Biochemist: The starting design is a nanobody: DVQLQASGGGSVQAGGSLRLSCVASQNVFSRNLAGWYRQVPGSQRERVALIMRDVTSYAGSVEGRFTISRDNAKNSIYLQMNNLKPEDSAVYYCRAVGDRIYWGQGTQVTVSS

Its target is a HIT domain-containing protein: MSIVCELCDASAGDILVSTDQLRVILVDDVNYPGFCRVIWNAHVKEMTDLSEADRNTFTQAVWKVEAAIRAVMQPHKMNVASLGNMVPHLHWHLIPRYTDDAHFPNPIWAAVRSDAPDQSALDVRRNLLPQLRQTIMSNFAS

Here is the predicted structure of the unmutated complex.
């Protein structure tokens, strides 16, 4: 039985930036407006499987996205993580965290807090997303 | 530790106006979600207005009548309340989401018919 990699389809998702080597997508997560992924286009399992030049290209893209999220979403803390147990194809998660978010101070894969986040707070932050899209696109166009 | 101090409440006739102020002891409003909530005795606090950056949100019952604003130089947020109704009577609290959730002590608004 062959395993199908969902990240090998470079056309999938809400794509903000696409280059020959990588793409940036906006993740549609109801609890985390501004959650982005930076995905390497080729199916590569580990960062150290990349050449030094490719690692540098990939991590520079991660920092560009983090800077955009910090400027627009103004999170209390960024969570930046590679992980990949379920999908062993290189990608980085960038997640803006707030002290009132669904899981704070725990990782987003933990149990949701009993005092679930105020939907109004999520809606206000979601309304910042048009500006986030523009800022990410602009940071990569330079 | 951040302290929020709400003021500007009082008694007013229906149709009148009040302006609430909330002053923070530190710069907490410029980079954080902030807002106003209100509570009638025996009920839970309800959201009135929120502000983050240039985005605002209002409860349906106050939209068009209330305006939230922020003055970063004064570490303050405000709630301009126009065309007040008896059902707007409550204790009003300011709130900010910073390194933790901060609440002000509240200011009473009483609207008589």
């Amino acid at each position: 039985m062959s395993i199908v990699c969902e990240l090998c389809d470079a056309s999938a998702g809400d794509i903000l930036v696409s280059t020959d080597q990588l793409r940036v997508i906006l993740v549609d997560d109801v609890n985390y407006p501004g959650f982005c992924r930076v995905i390497w286009n080729a199916h590569v399992k580990e960062m150290t499987d990349l050449s030094e030049a490719d690692r540098n290209t990939f991590t520079q893209a991660v920092w560009k996205v983090e800077a955009a999220i910090r400027a627009v979403m103004q999170p209390h803390k960024m969570n930046v993580a590679s992980l990949g147990n379920m999908v062993p194809h290189l990608h980085w998660h960038l997640i803006p965290r707030y002290t009132d978010d669904a899981h704070f101070p725990n990782p987003i894969w933990a149990a949701v807090r009993s005092d679930a986040p105020d939907q109004s707070a999520l809606d206000v932050r979601r309304n910042l997303l048009p500006q986030l899209r523009q800022t990410i696109m602009s940071n990569f166009a330079s | 530790d951040v302290q929020l101090q709400a003021s500007g409440g009082g008694s007013v006739q229906a149709g009148g106006s009040l302006r609430l102020s909330c002053v923070a002891s530190q710069n907490v409003f410029s980079r954080n979600l902030a807002g106003w909530y209100r509570q009638v005795p025996g009920s839970q606090r309800e959201r009135v207005a929120l502000i983050m950056r240039d985005v605002t949100s209002y409860a349906g019952s106050v939209e068009g009548r209330f305006t939230i604003s922020r003055d970063n130089a004064k570490n303050s947020i405000y709630l301009q309340m126009n065309n007040l109704k008896p059902e707007d009577s409550a204790v009003y609290y300011c709130r900010a989401v910073g390194d933790r959730i901060y609440w002000g002590q509240g200011t009473q608004v009483t609207v008589s018919s």

How does the nanobody sit?

Structural biologist: Numbering each chain sequentially, binder L33, L50, M52 and V55 cover a helical target patch around V124 and L128. Binder R53 hydrogen-bonds to target Q131 and the V72 backbone, framework Y37 and R47 bond to target D118 and S120, and CDR3 meets the target loop at T99 and D100. All structures and mutation effects here are computed, not measured.

Biochemist: What do R31W and G98P do?

Structural biologist: Binder R31 rests against target Q74, and G98 makes a backbone hydrogen bond to target T99. Predicted binding is much weaker, with no reliable placement for this mutant. Proline may distort CDR3, though tryptophan could share the blame.

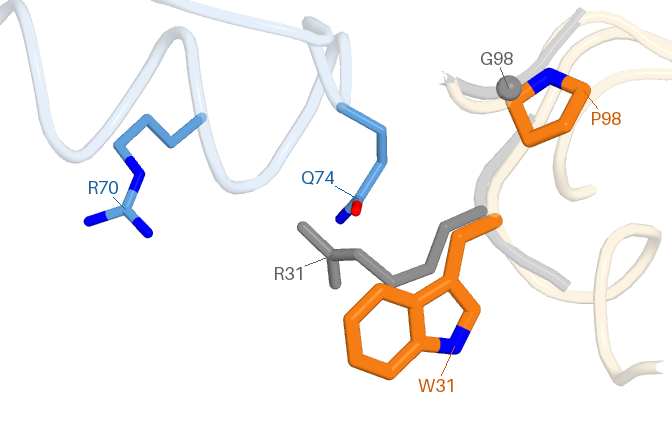
Binder G98P and R31W, old side chains gray and new orange, with target R70 and Q74 in blue. The close-ups each come from a single predicted structure, whose polar contacts are dashed; only those that persist from model to model count as bonds in the text.

Biochemist: And R31N with R53I?

Structural biologist: Both arginines touch target Q74, and R53, besides its hydrogen bonds, contacts target V72 and L128. Predicted affinity is lower. Both replacements still reach Q74 and isoleucine keeps L128, but binder M52 loses L128. Isoleucine's side chain cannot hydrogen-bond, which probably contributes.

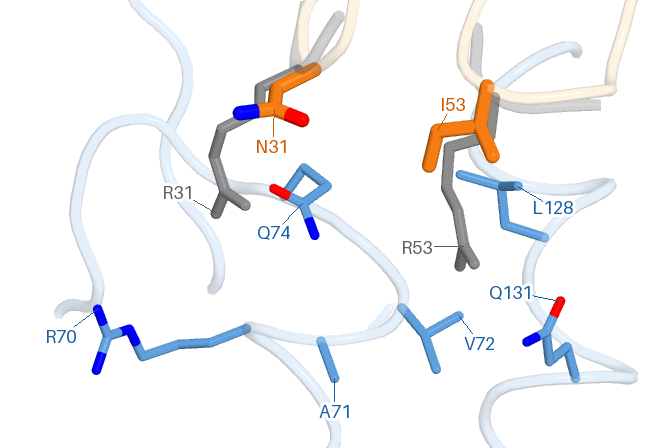
Binder R53I and R31N with target V72, Q74, L128 and Q131.

Biochemist: What about L33M and M52F?

Structural biologist: Binder L33 lies against target A121 and V124, and M52 against target Y98 and L128. This mutant is a better predicted binder and becomes the incumbent. M33 adds target R125, while F52 leaves Y98 and spans target M73, Q74, V124, R125 and L128. A flexible chain and a broad ring plausibly fill this largely nonpolar patch better, though neither can be credited alone.

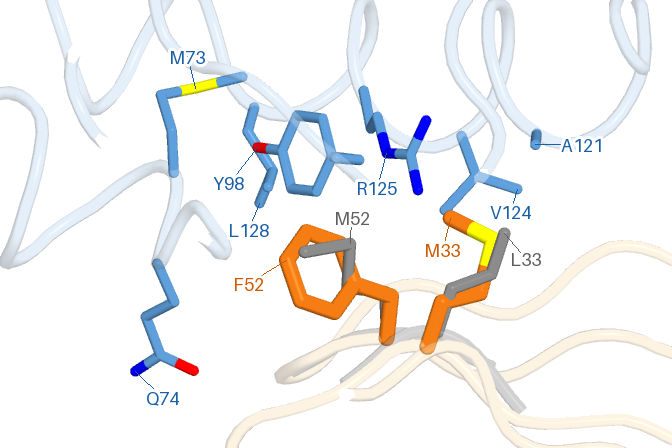
Binder M52F and L33M with target M73, Q74, Y98, A121, V124, R125 and L128.

Biochemist: How does R31N fare with R53S?

Structural biologist: In the incumbent, both arginines meet target Q74, and R53 also contacts target L128 and bonds to the A71 and V72 backbone. Predicted binding is weaker. N31 only grazes Q74, and S53 only grazes L128. Serine is presumably too short to reach that backbone.

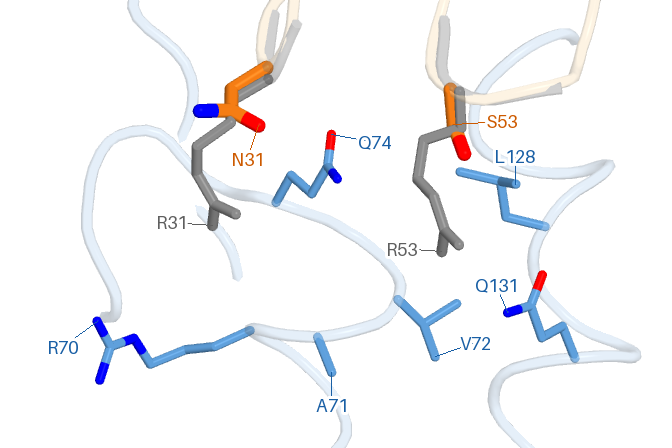
Binder R53S and R31N with target A71, V72, Q74 and L128.

Biochemist: And S57A with D99F?

Structural biologist: Binder S57 brushes target V124, and binder D99 brushes target H76 and T99. The pair is expected to hurt. A57 stays marginal while F99 settles against H76, so the contacts don't explain the loss.

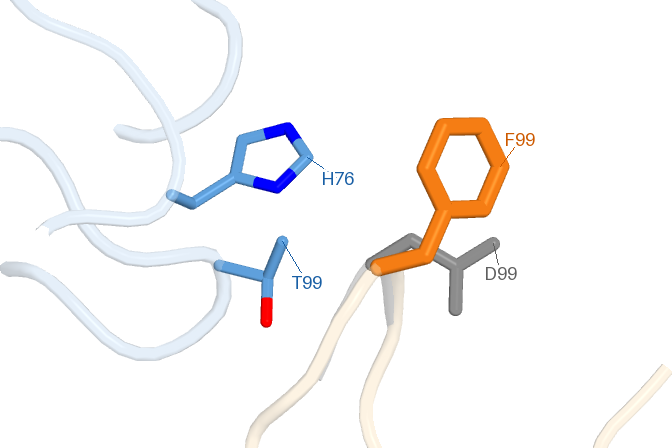
Binder D99F with target H76 and T99.

Biochemist: What happens with G98N and R100P?

Structural biologist: Binder G98 bonds through its backbone to target T99, which binder R100 skims. Predicted affinity is far lower, and no dependable pose emerges. Losing glycine's flexibility or adding proline's rigidity could reshape the loop.

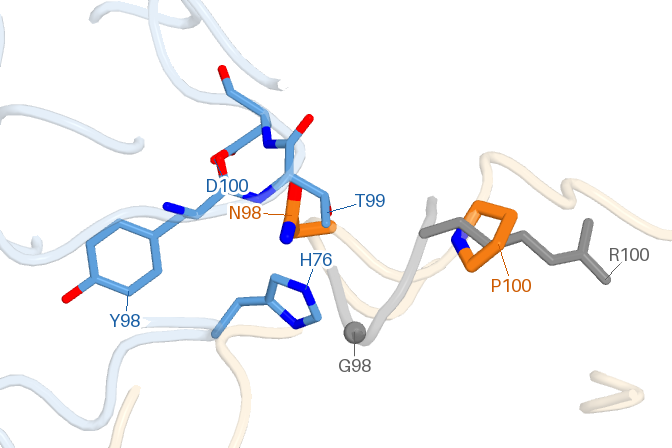
Binder G98N and R100P, overlaid on the incumbent's pose, with target H76, Y98, T99 and D100.

Biochemist: What about D99F with I101V?

Structural biologist: Binder D99 lightly touches target H76 and T99, and I101 leans on target D100. This is a poorer predicted binder. F99 lies against H76 and V101 keeps D100, while binder F52 loses target M73. D99F recurs from an earlier loss, so the aspartate may support the loop, but its effect isn't isolated.

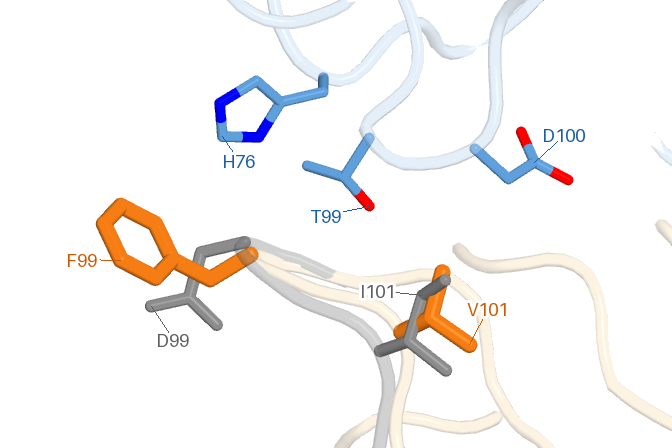
Binder I101V and D99F with target H76, T99 and D100.

Biochemist: And R53Y plus G98D?

Structural biologist: Binder R53 holds the backbone of target A71 and V72, and G98 holds target T99. Predicted binding is far weaker, and the placement is uncertain. Tyrosine probably cannot reproduce arginine's bonds, and aspartate may strain the loop or repel target D100.

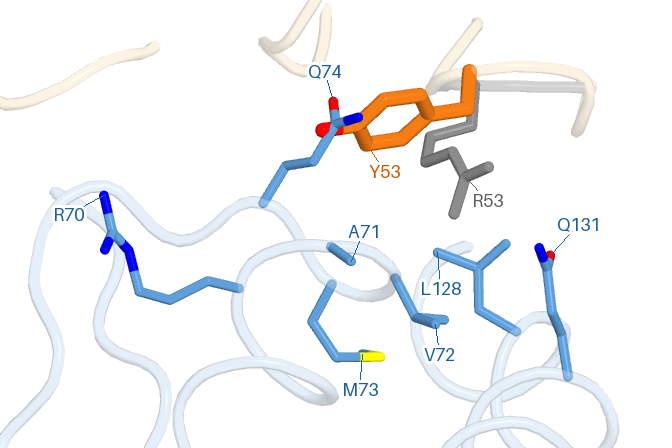
Binder R53Y, overlaid on the incumbent's pose, with target A71, V72, Q74 and L128.

Biochemist: How about F52E and I101V?

Structural biologist: Binder F52 sits among target M73, Q74, V124, R125 and L128, and I101 meets target D100. These mutations are expected to hurt badly. There is no trustworthy pose, but burying a charge among nonpolar side chains is a likely cost.

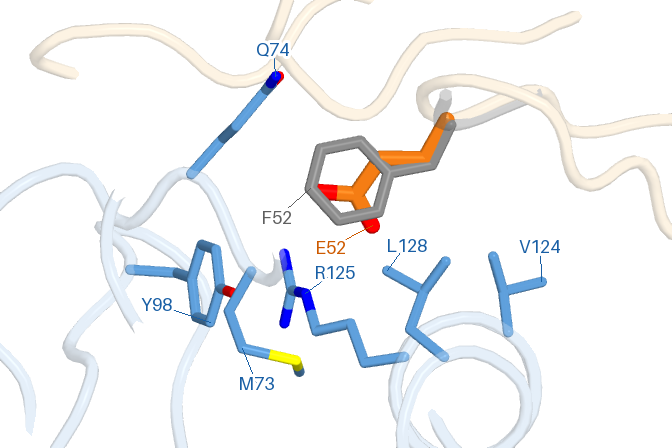
Binder F52E, overlaid on the incumbent's pose, with target M73, Q74, V124, R125 and L128.

Biochemist: What does R53I do alongside I101L?

Structural biologist: Binder R53 bonds to target A71 and V72, while I101 rests on target D100. Predicted affinity is lower. I53 keeps target Q74 and L128 without those bonds, L101 merely skims target T99 and D100, and binder F52 loses target M73 and Q74. Both parts of the interface seem to loosen.

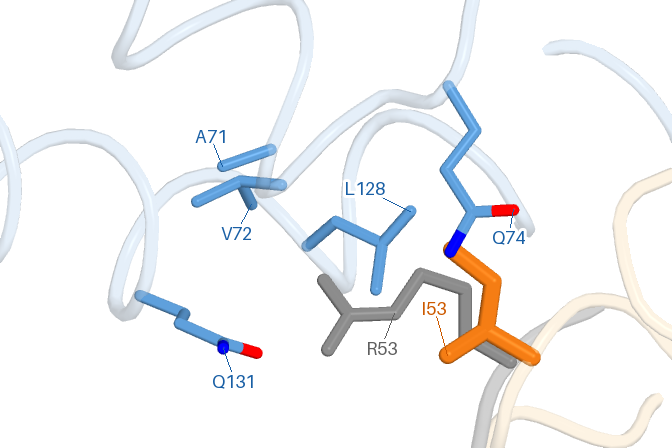
Binder R53I with target A71, V72, Q74 and L128.

Biochemist: And L50Y with V97I?

Structural biologist: Binder L50 presses on target S120 and V124, and V97 on target D100. The mutant is a much poorer predicted binder and cannot be placed with confidence. Both side chains grow, so crowding is plausible.

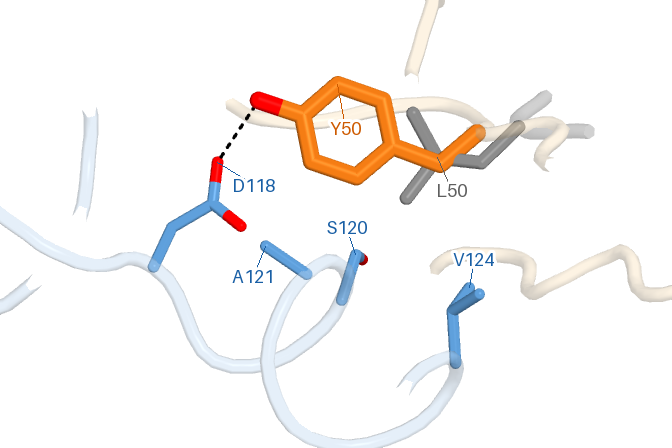
Binder L50Y with target D118, S120, A121 and V124.

Biochemist: What of M33L and V97N?

Structural biologist: Binder M33 covers target A121, V124 and R125, and V97 abuts target D100. Predicted binding is much weaker, with no settled pose. Leucine was tolerated in the starting design, so suspicion falls on the polar asparagine, although leucine might fit differently beside binder F52.

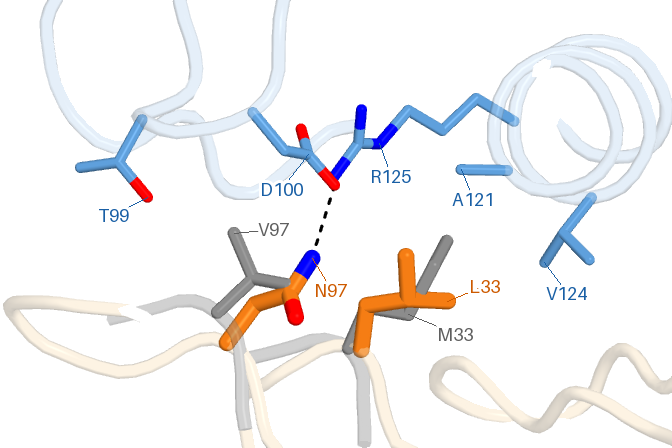
Binder M33L and V97N with target D100, A121, V124 and R125.

Biochemist: And R95K with R100K?

Structural biologist: Binder R95 just reaches target D100, and binder R100 just reaches target T99. Predicted affinity is higher, making this the incumbent. K95 has no consistent target contact, K100 still skims T99, and binder F52 loses target M73. These contacts don't account for the gain.

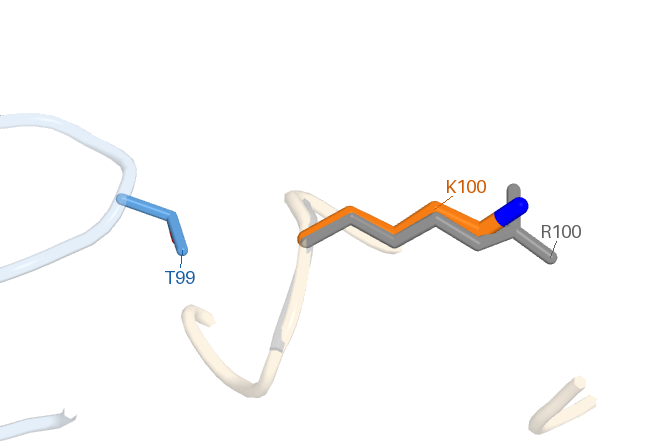
Binder R100K with target T99.

Biochemist: How do S57A and V97S fare?

Structural biologist: Binder S57 grazes target V124, and V97 sits against target D100. Together the mutations are expected to hurt greatly. A57 still grazes V124, and S97 keeps D100 and even hydrogen-bonds to it, but binder R53 loses target L128. Valine's nonpolar shape may matter more than an added bond.

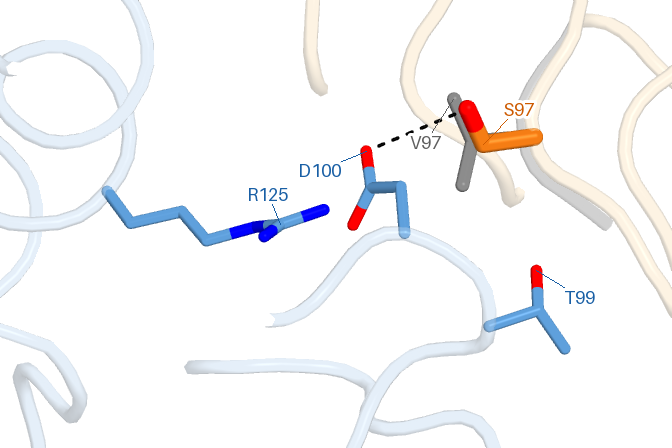
Binder V97S with target T99, D100 and R125.

Biochemist: What about V97S with D99F?

Structural biologist: Binder V97 contacts target D100, and binder D99 brushes target H76 and T99. Predicted affinity is far lower. No reliable pose is available to explain it, though both mutations appear in other losses and may unsettle CDR3.

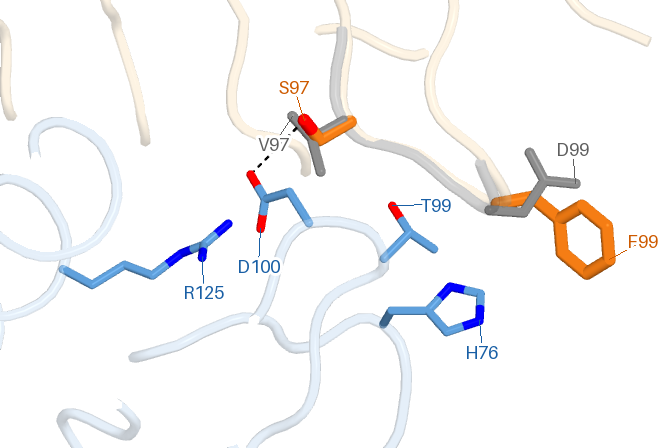
Binder V97S and D99F with target H76, T99, D100 and R125.

Biochemist: Which design comes out best?

Structural biologist: The one carrying L33M, M52F, R95K and R100K: DVQLQASGGGSVQAGGSLRLSCVASQNVFSRNMAGWYRQVPGSQRERVALIFRDVTSYAGSVEGRFTISRDNAKNSIYLQMNNLKPEDSAVYYCKAVGDKIYWGQGTQVTVSS

Its predicted binding is stronger than the starting design's, with moderate confidence in the modelled interface.

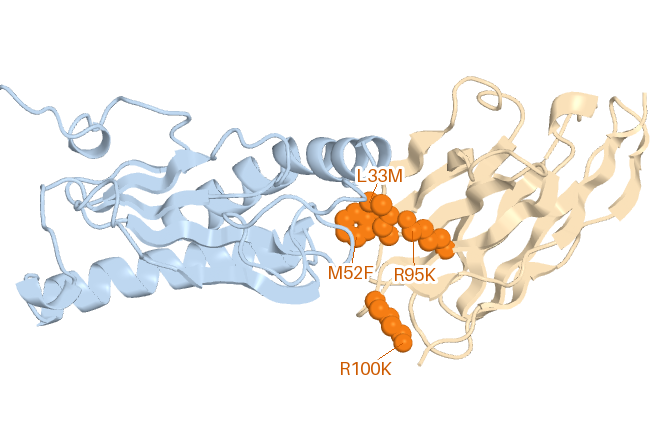
The whole final complex, target pale blue and binder pale orange, with side chains that differ from the start as orange spheres.

Biochemist: So what does this target want from a binder?

Structural biologist: The predictions favor nonpolar side chains over the target patch around V124 and L128, supplied by binder M33, L50, F52 and V55. Beside them, they favor arginine at binder 53, long enough to hydrogen-bond to the backbone of target A71 and V72, while binder R31 meets target Q74 and binder R47 bonds to target S120. Against target T99 and D100, they favor a CDR3 with compact V97, flexible G98 and nonpolar I101, with binder D99 retained and lysines at 95 and 100.

They disfavor replacing binder R53, V97 or G98, a negative charge at 52, and aromatic rings at 50 or 99. Because every mutant carries two mutations, each single-position preference remains an inference.